The binder covers a two-part surface on a bacterial RNA-binding S4 domain-containing protein. One part is a helical stretch where small alanines lie among longer side chains. The other is a more polar patch, formed largely by loops bearing lysine and serine.

Target sequence: MPASHSQTAPGATQRLDLWLWYARLFKTRRLAAHAVQGGKVHLNDQRVKAAHVVRVEDALSVSRSGYTLRLTVRALPLRRGPAAEAEQCYEETAASRAQRETVAEQQRLAAACMPRSAERPTRQGRRELRRLRGRE

The starting design is a minibinder of 86 residues, folded into four helices: HELDFSEEEIEELLEEAGGEDAFSVFLKLYMMLFEKHPGASAEELLEKLRRVVEHYRPLFIRYGYSEEEIERALREFVRVVREVNQ

Predicted structure:
Amino acid sequence: MPASHSQTAPGATQRLDLWLWYARLFKTRRLAAHAVQGGKVHLNDQRVKAAHVVRVEDALSVSRSGYTLRLTVRALPLRRGPAAEAEQCYEETAASRAQRETVAEQQRLAAACMPRSAERPTRQGRRELRRLRGRE
Amino acid sequence: HELDFSEEEIEELLEEAGGEDAFSVFLKLYMMLFEKHPGASAEELLEKLRRVVEHYRPLFIRYGYSEEEIERALREFVRVVREVNQ
């Protein structure tokens, strides 16, 4: 099927670093370019340069803390718009979303259960730590 | 009287975290403070985290974090840590 649902003309391209920034996958365009240059972003399973272009239907992987974000490009936005608009620019795989949600939950548990208060833990804190660690 | 991190250390952290939200960055800082201060209580570590974030707030802004995101994430982070340790 031809790509008739592009936000731009069929066959349109956009710089990868710009797209990453417009899609809100990085906080600034410079950070997006840095991540691409550092090998944290692969396009169609290939390491590429920040100036490399993306097209609708390209597969991207973006390294994160504890997981790899995997997505398909669905649109080439003309600006860095609000988050709802940015989310329409790509489709994340179900496996990637599941891993991301697991890591987010693990991060919250790590913050909550860091055993630095062992010297003077609260009674509630000790109970929660025992439950979360699965201790008998 | 140090803040446990140089400006360069914070810049490196923010470059590595380029697409991650503020909560994730604060968790990384908290874990690093935990390693630097064996025996410190959760409240001592939270106070150290607050001081680091306050001092380097302009740097967070430069790296794309809004004031609102910083404040919201810090409140949430503190709330999560305190729920276990109260």
């Amino acid at each position: 099927m031809p790509a008739s649902h592009s936000q731009t003309a069929p066959g349109a391209t956009q710089r990868l670093d710009l797209w990453l920034w417009y899609a809100r996958l990085f906080k600034t365009r410079r950070l997006a370019a840095h991540a691409v240059q550092g090998g944290k972003v692969h396009l169609n399973d290939q390491r590429v340069k920040a100036a490399h272009v993306v097209r609708v239907e390209d597969a991207l992987s973006v390294s994160r803390s504890g997981y790899t974000l995997r997505l398909t490009v669905r649109a080439l936005p003309l600006r860095r718009g609000p988050a709802a608009e940015a989310e329409q620019c790509y489709e994340e795989t179900a496996a990637s979303r599941a891993q991301r949600e697991t890591v987010a939950e693990q991060q919250r548990l790590a913050a909550a259960c860091m055993p630095r208060s062992a010297e003077r833990p609260t009674r509630q804190g000790r109970r929660e730590l025992r439950r979360l660690r699965g201790r008998e | 009287h140090e803040l446990d991190f140089s400006e360069e250390e914070i810049e490196e952290l923010l470059e590595e975290a380029g697409g991650e939200d503020a909560f994730s960055v604060f968790l990384k800082l908290y874990m690093m403070l935990f390693e630097k201060h064996p025996g410190a209580s959760a409240e001592e570590l939270l106070e150290k985290l607050r001081r680091v974030v306050e001092h380097y707030r302009p740097l967070f802004i430069r790296y794309g974090y809004s004031e609102e995101e910083i404040e919201r994430a810090l409140r949430e982070f503190v709330r999560v840590v305190r729920e276990v340790n109260q």

Nothing here has been assayed; every structure and every effect on binding is a model's prediction. Each round makes replacements in the binder and compares the variant with the parent sequence, meaning the best design so far.

## Round 1: Positions 27, 64 and 76

The mutant combining Leu27 to Ala, Gly64 to Lys and Glu76 to Leu looks, in prediction, like a large step backward. It has no reliable bound arrangement, so only the old contacts offer clues. Binder Leu27 rests against target Gln107 and Ala111, which alanine may be too short to reach. Leucine at 76 cannot keep the salt bridge to target Arg108, and Lys64 puts positive charge near target Lys27.

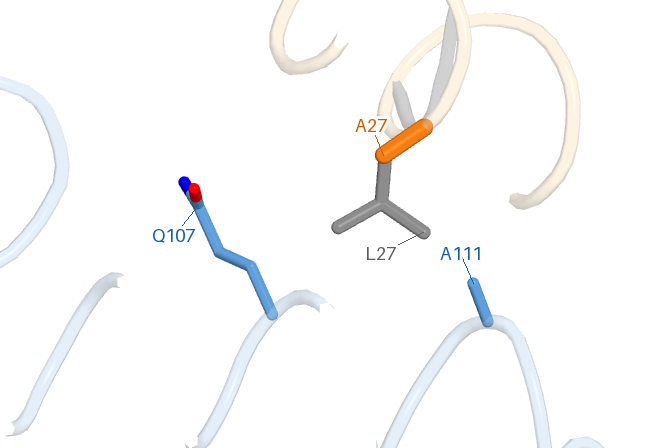
Leu27 to Ala, overlaid on the parent pose near target Gln107 and Ala111, with the old side chain gray, the new one orange and target residues blue. These views use one predicted model apiece and draw its polar contacts as dashes; only those that persist from model to model count as bonds in the text.

## Round 2: Positions 15, 18 and 38

Engineered into the parent sequence, Glu15 to Phe, Gly18 to Trp and Pro38 to Ser are predicted to loosen binding greatly. No convincing complex emerges. The binder's loop residue Gly18 forms a backbone-to-backbone hydrogen bond with target Lys27, a close approach that tryptophan may obstruct. Glu15 only grazes the target, and Pro38 makes no lasting contact.

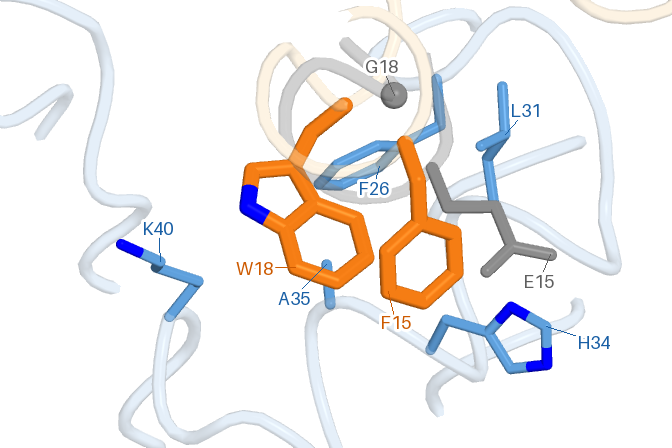
Gly18 to Trp and Glu15 to Phe, with target Phe26, Leu31, His34 and Lys40.

## Round 3: Positions 20, 23 and 63

Consider Glu20 to Leu, Phe23 to Met and Tyr63 to Ser. Predicted affinity is sharply lowered, and the binder's placement becomes uncertain. Its Glu20 hydrogen-bonds to both the side chain and backbone of target Ser65, which a leucine side chain cannot do. The other replacements remove aromatic rings that lie against target Arg108 and Leu31, respectively.

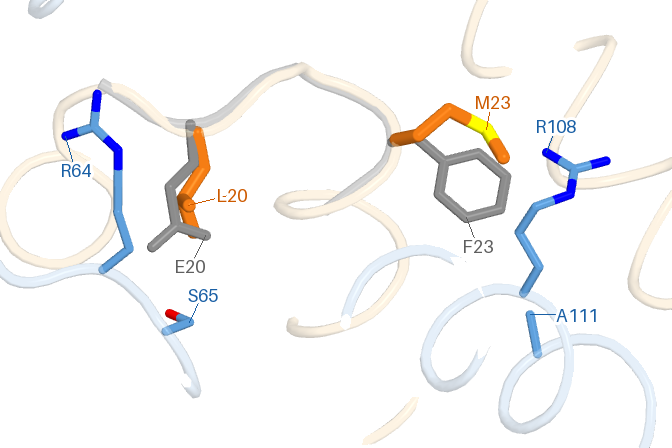
Glu20 to Leu and Phe23 to Met, overlaid on the parent pose near target Ser65 and Arg108.

## Round 4: Positions 20, 45 and 83

Where Glu20 to Gln, Leu45 to Asp and Glu83 to Ser are made, computed affinity slips. The binder shifts, and its Gln20 merely brushes target Lys27 and Ser65, losing the hydrogen bonds. A neutral amide may be a poorer acceptor here than a carboxylate. Position 83 is peripheral, while Asp45, away from the target, could unsettle the binder's third helix.

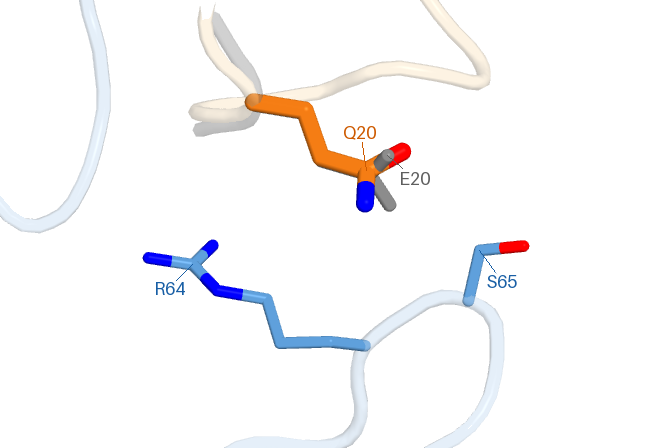
Glu20 to Gln, beside target Arg64 and Ser65.

## Round 5: Positions 80 and 84

The mutant combining Val80 to Ile and Val84 to Ala looks like an improvement in the model. Both valines, on the binder's fourth helix, touch target Ala112. The longer Ile80 also reaches target Arg108, while Ala84 keeps its contact and adds a backbone hydrogen bond to target Arg116.

Elsewhere, binder Phe23 gains target Gln107, binder Phe34 gains target Ala118, and binder Glu35 pairs with target Arg133. Lengthening one side chain while shortening its neighbor may seat the helix better. Both replacements enter the parent sequence.

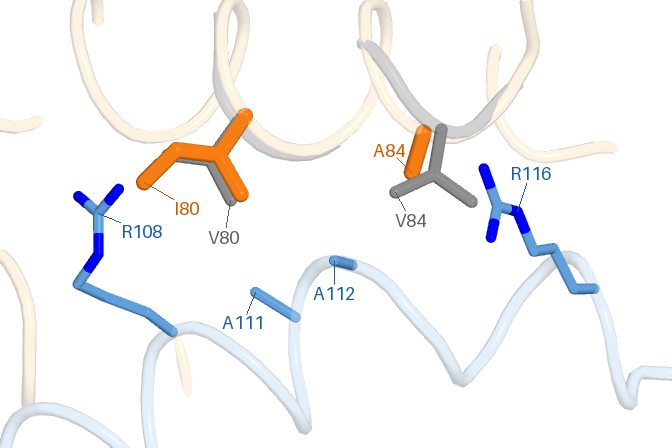
Val80 to Ile and Val84 to Ala, with the old binder overlaid on the new pose near target Arg108, Ala112 and Arg116.

## Round 6: Positions 20 and 34

Introduced into the parent sequence, Glu20 to Met and Phe34 to Tyr loosen predicted binding severely. The model finds no dependable pose. Methionine gives up the carboxylate that engages target Ser65, and tyrosine adds a hydroxyl to a ring lying against target Met114 and Ala118. Either change could be responsible.

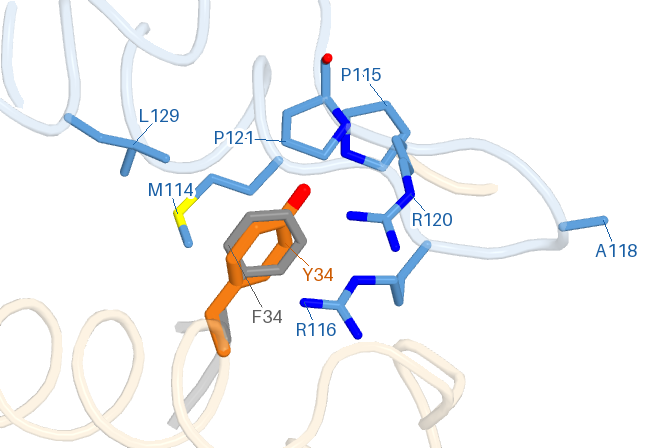
Phe34 to Tyr, near target Met114, Pro115 and Ala118.

## Round 7: Positions 19 and 69

Consider Gly19 to Asp and Glu69 to Leu. Modelled affinity is much lower, with no trustworthy docking. Binder Gly19 skims target Leu25, Phe26, Lys27 and Arg64, where there may be little room for a side chain. Leucine at 69 also forfeits the binder's salt bridge to target Lys27.

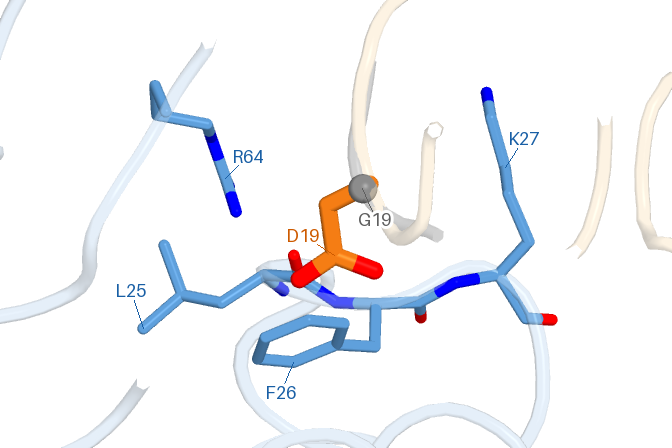
Gly19 to Asp, overlaid on the parent pose near target Leu25, Phe26, Lys27 and Arg64.

## Round 8: Positions 23, 27 and 63

Where Phe23 to Trp, Leu27 to Glu and Tyr63 to Ile are made, expected affinity falls steeply. The complex cannot be placed with confidence. Binder Leu27 covers target Gln107, Ala110 and Ala111, so glutamate would probably bury an unpaired charge. Trp23 may crowd target Gln107 and Arg108, and Ile63 removes the ring beside target Leu31.

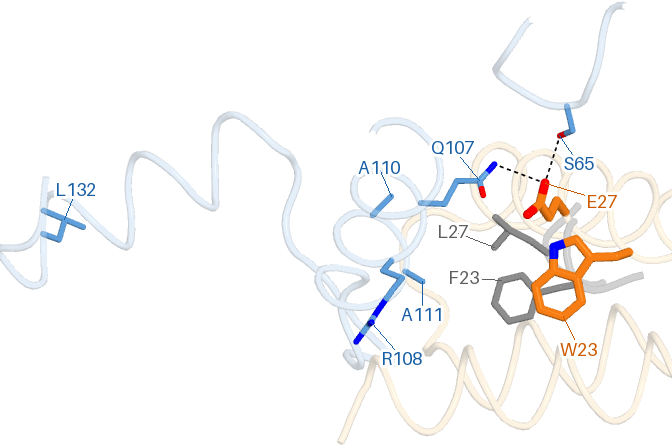
Leu27 to Glu and Phe23 to Trp, with target Gln107, Arg108, Ala110 and Ala111.

## Round 9: Positions 23, 34 and 65

The mutant combining Phe23 to Tyr, Phe34 to Trp and Tyr65 to Trp looks like a major setback in prediction. Binder Tyr23 keeps target Arg108 but loses Gln107. Binder Trp34 retains target Met114 and trades Ala118 for Arg116, while binder Trp65 still lies against target Lys27.

Binder Ser24, Glu35 and Ala42 also lose their links to target Gln107, Arg133 and Pro115, respectively. These scattered losses suggest a poorer overall fit without identifying its cause.

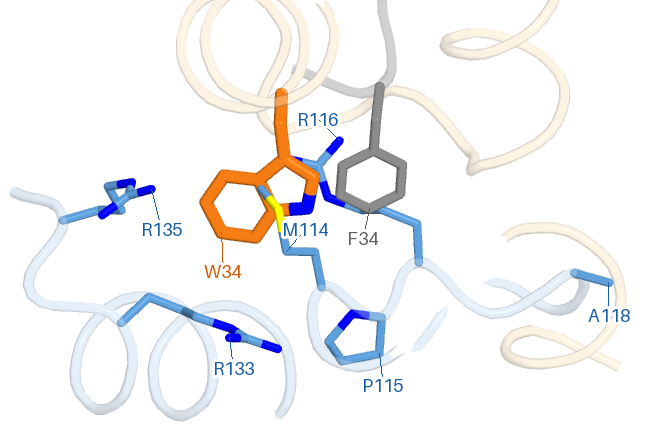
Phe34 to Trp, near target Met114, Pro115, Arg116 and Ala118.

## Round 10: Positions 12, 15 and 31

Built into the parent sequence, Glu12 to Arg, Glu15 to Ile and Met31 to Gln are predicted to tighten binding. Position 12 stays clear of the target. Binder Ile15 extends its predecessor's contact with target Leu31 to His34, plausibly offering a better nonpolar surface.

Binder Gln31 keeps target Met114 but gives up Leu129, Leu132 and Arg133. The salt bridge from binder Glu35 disappears too, while binder Phe34 gains target Pro115. Contacts near the target's C-terminus thus appear dispensable. All three replacements are carried forward.

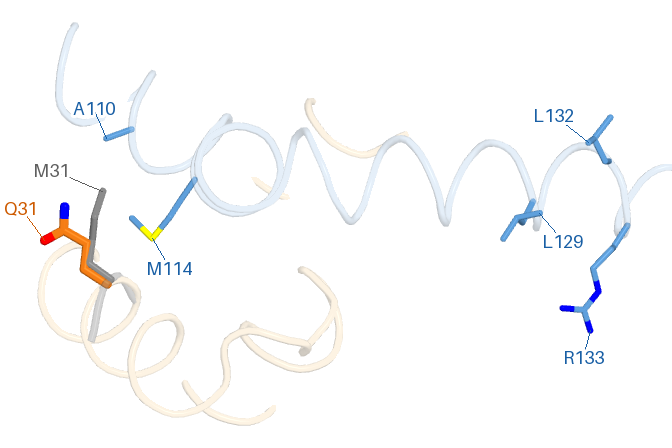
Met31 to Gln, with target Met114, Leu129, Leu132 and Arg133.

## Round 11: Positions 15, 34 and 77

Consider Ile15 to Trp, Phe34 to Gln and Phe77 to Tyr. Predicted affinity is greatly lowered. Binder Trp15 adds contact with target Arg30 and a hydrogen bond to His34, and binder Tyr77 stays on target Ala111. However, binder Gln34 loses target Pro115 and Ala118, and binder Gly18 loses its backbone bond to target Lys27. These losses apparently outweigh the gains.

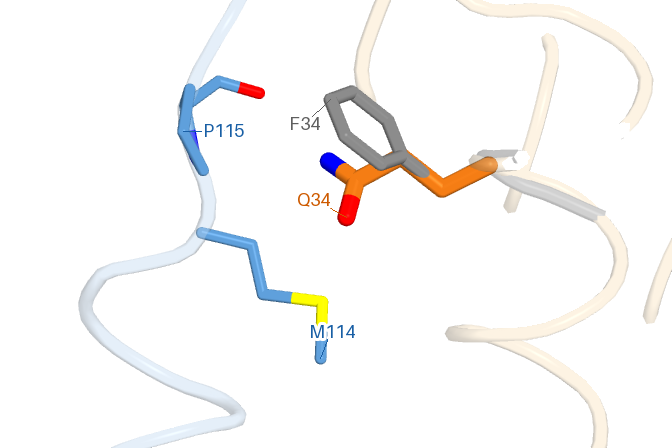
Phe34 to Gln, with the old binder overlaid on the new pose near target Met114 and Pro115.

## Round 12: Positions 16, 63 and 69

Where Glu16 to Asp, Tyr63 to Leu and Glu69 to Tyr are made, computed affinity drops sharply. The shorter Asp16 keeps a backbone hydrogen bond to target Lys40 but loses the salt bridge. Tyr69 gives up the bridge to target Lys27, and Leu63 scarcely reaches target Leu31. Hydrogen bonds from binder Gly18 and Ser24 also vanish, suggesting that the disturbance spreads.

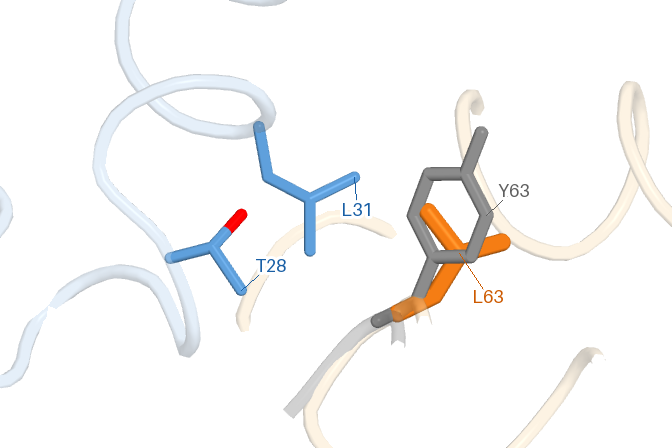
Tyr63 to Leu, beside target Thr28 and Leu31.

## Round 13: Positions 81 and 85

The mutant combining Val81 to Met and Asn85 to Tyr looks far weaker in the model. Locally, both gain: Met81 spans target Ala111 and Ala112, and Tyr85 meets target Ala112 and Pro115, hydrogen-bonding to the former's backbone. Yet binder Ser24, Leu27 and Tyr30 lose target Gln107, Ala110 and Met114, respectively. Extra bulk on the fourth helix may lever the second away.

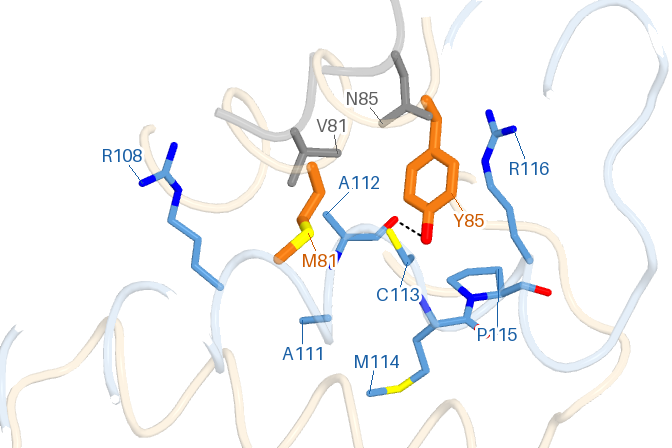
Val81 to Met and Asn85 to Tyr, with target Ala111, Ala112 and Pro115.

## Round 14: Positions 64 and 65

Placed in the parent sequence, Gly64 to Tyr and Tyr65 to Gln are expected to loosen binding substantially. The new Tyr64 takes over contact with target Lys27, which Gln65 only grazes. The binder shifts, its Arg62 approaches the like-charged target Arg30, and its Glu16, Ser24 and Val81 lose contacts. Moving the ring and sacrificing a flexible glycine may reshape this loop.

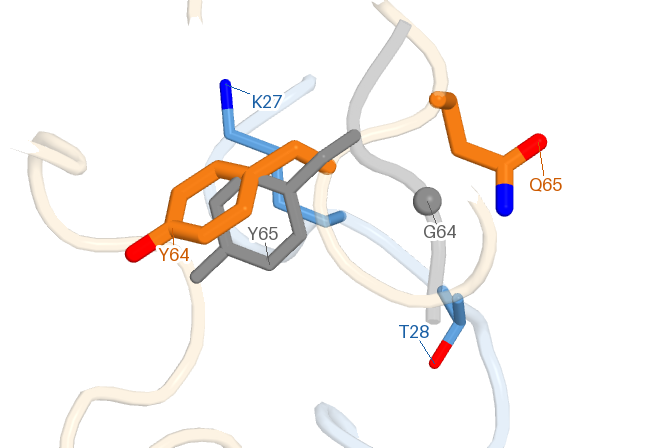
Gly64 to Tyr and Tyr65 to Gln, beside target Lys27 and Thr28.

## Round 15: Positions 23 and 34

Consider Phe23 to Asp and Phe34 to His. Modelled affinity is lowered. Asp23 lets go of target Gln107 and Arg108, despite the arginine's opposite charge, and His34 retains only target Met114. Binder Glu20 also loses a hydrogen bond to target Ser65. Both replaced positions seem better served by a broad hydrophobic ring.

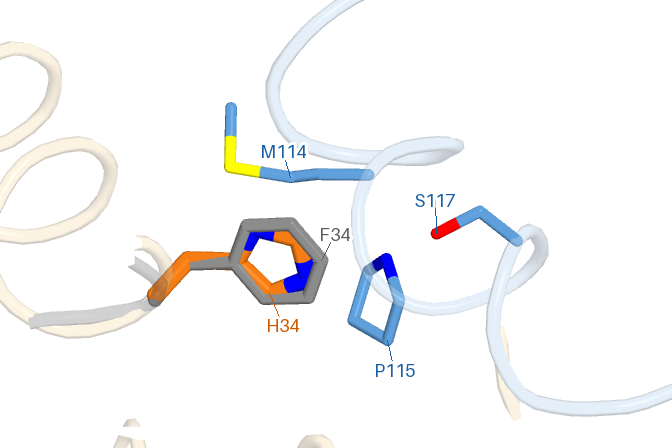
Phe34 to His, with the old binder overlaid on the new pose near target Met114 and Pro115.

## Round 16: Positions 20 and 84

Where Glu20 to Asp and Ala84 to Val are made, predicted affinity slips. Asp20 still hydrogen-bonds to the side chain of target Ser65 but misses its backbone, probably because it is one methylene shorter. Val84 touches target Ala112 as alanine does, although the return to valine may also contribute.

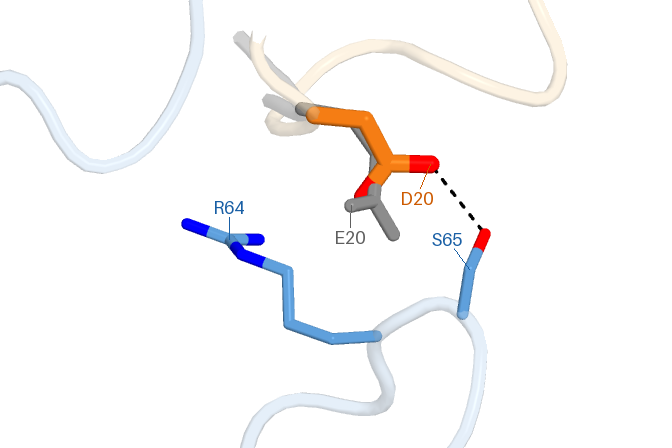
Glu20 to Asp, beside target Arg64 and Ser65.

## Round 17: Positions 4, 34 and 45

The mutant combining Asp4 to Gly, Phe34 to Trp and Leu45 to Met looks like a step forward in prediction. Positions 4 and 45 remain off the interface, and Trp34 touches the same target residues as phenylalanine: Met114, Pro115 and Ala118. Its larger ring may cover them more fully, but the contacts do not explain the gain. Tryptophan also appears here in the much poorer round 9 variant, so context seems to matter. All three replacements are kept.

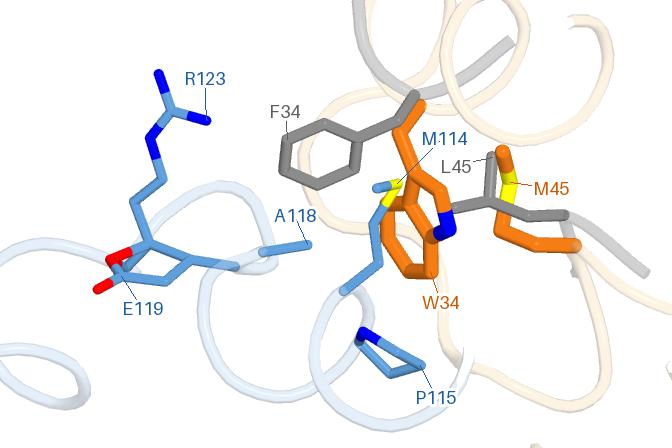
Phe34 to Trp and Leu45 to Met, with target Met114, Pro115 and Ala118.

## What the target favors

The best design, from round 17, is: HELGFSEEEIERLLIEAGGEDAFSVFLKLYQMLWEKHPGASAEEMLEKLRRVVEHYRPLFIRYGYSEEEIERALREFVRIVREANQ

It combines the replacements of rounds 5, 10 and 17, has a confidently modelled interface, and is predicted to bind far better than the starting design.

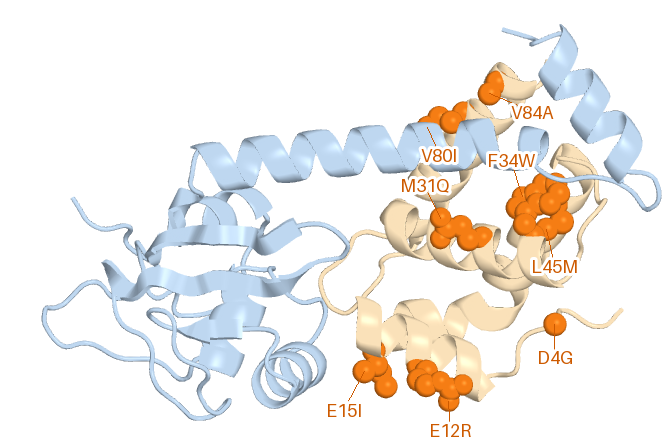
The final complex, with the target pale blue, the binder pale orange and side chains that differ from the start as orange spheres.

Because replacements always come in groups, preferences at single positions remain inferences. Along the target helix from Gln107 to Pro115, the predictions favor closely fitted hydrophobic binder residues: Phe23, Leu27 and a large ring such as Phe or Trp at 34, supported by Tyr30, Phe77, Ile80, Val81 and a small Ala84. Binder Ser24 adds a hydrogen bond to target Gln107.

On the polar patch, they favor binder Glu20, with both the charge and the reach to engage target Ser65, and acidic binder residues at 16 and 69 facing target Lys40 and Lys27. Binder Ile15 and Tyr63 cover target Leu31, and binder Tyr65 rests on target Lys27.

The predictions argue against replacing the binder's glycines at 18, 19 and 64, putting charge at 23 or 27, using smaller polar residues at 34, or adding bulk at 81 and 85. Above all, they disfavor new local contacts that come at the cost of the established fit across both patches.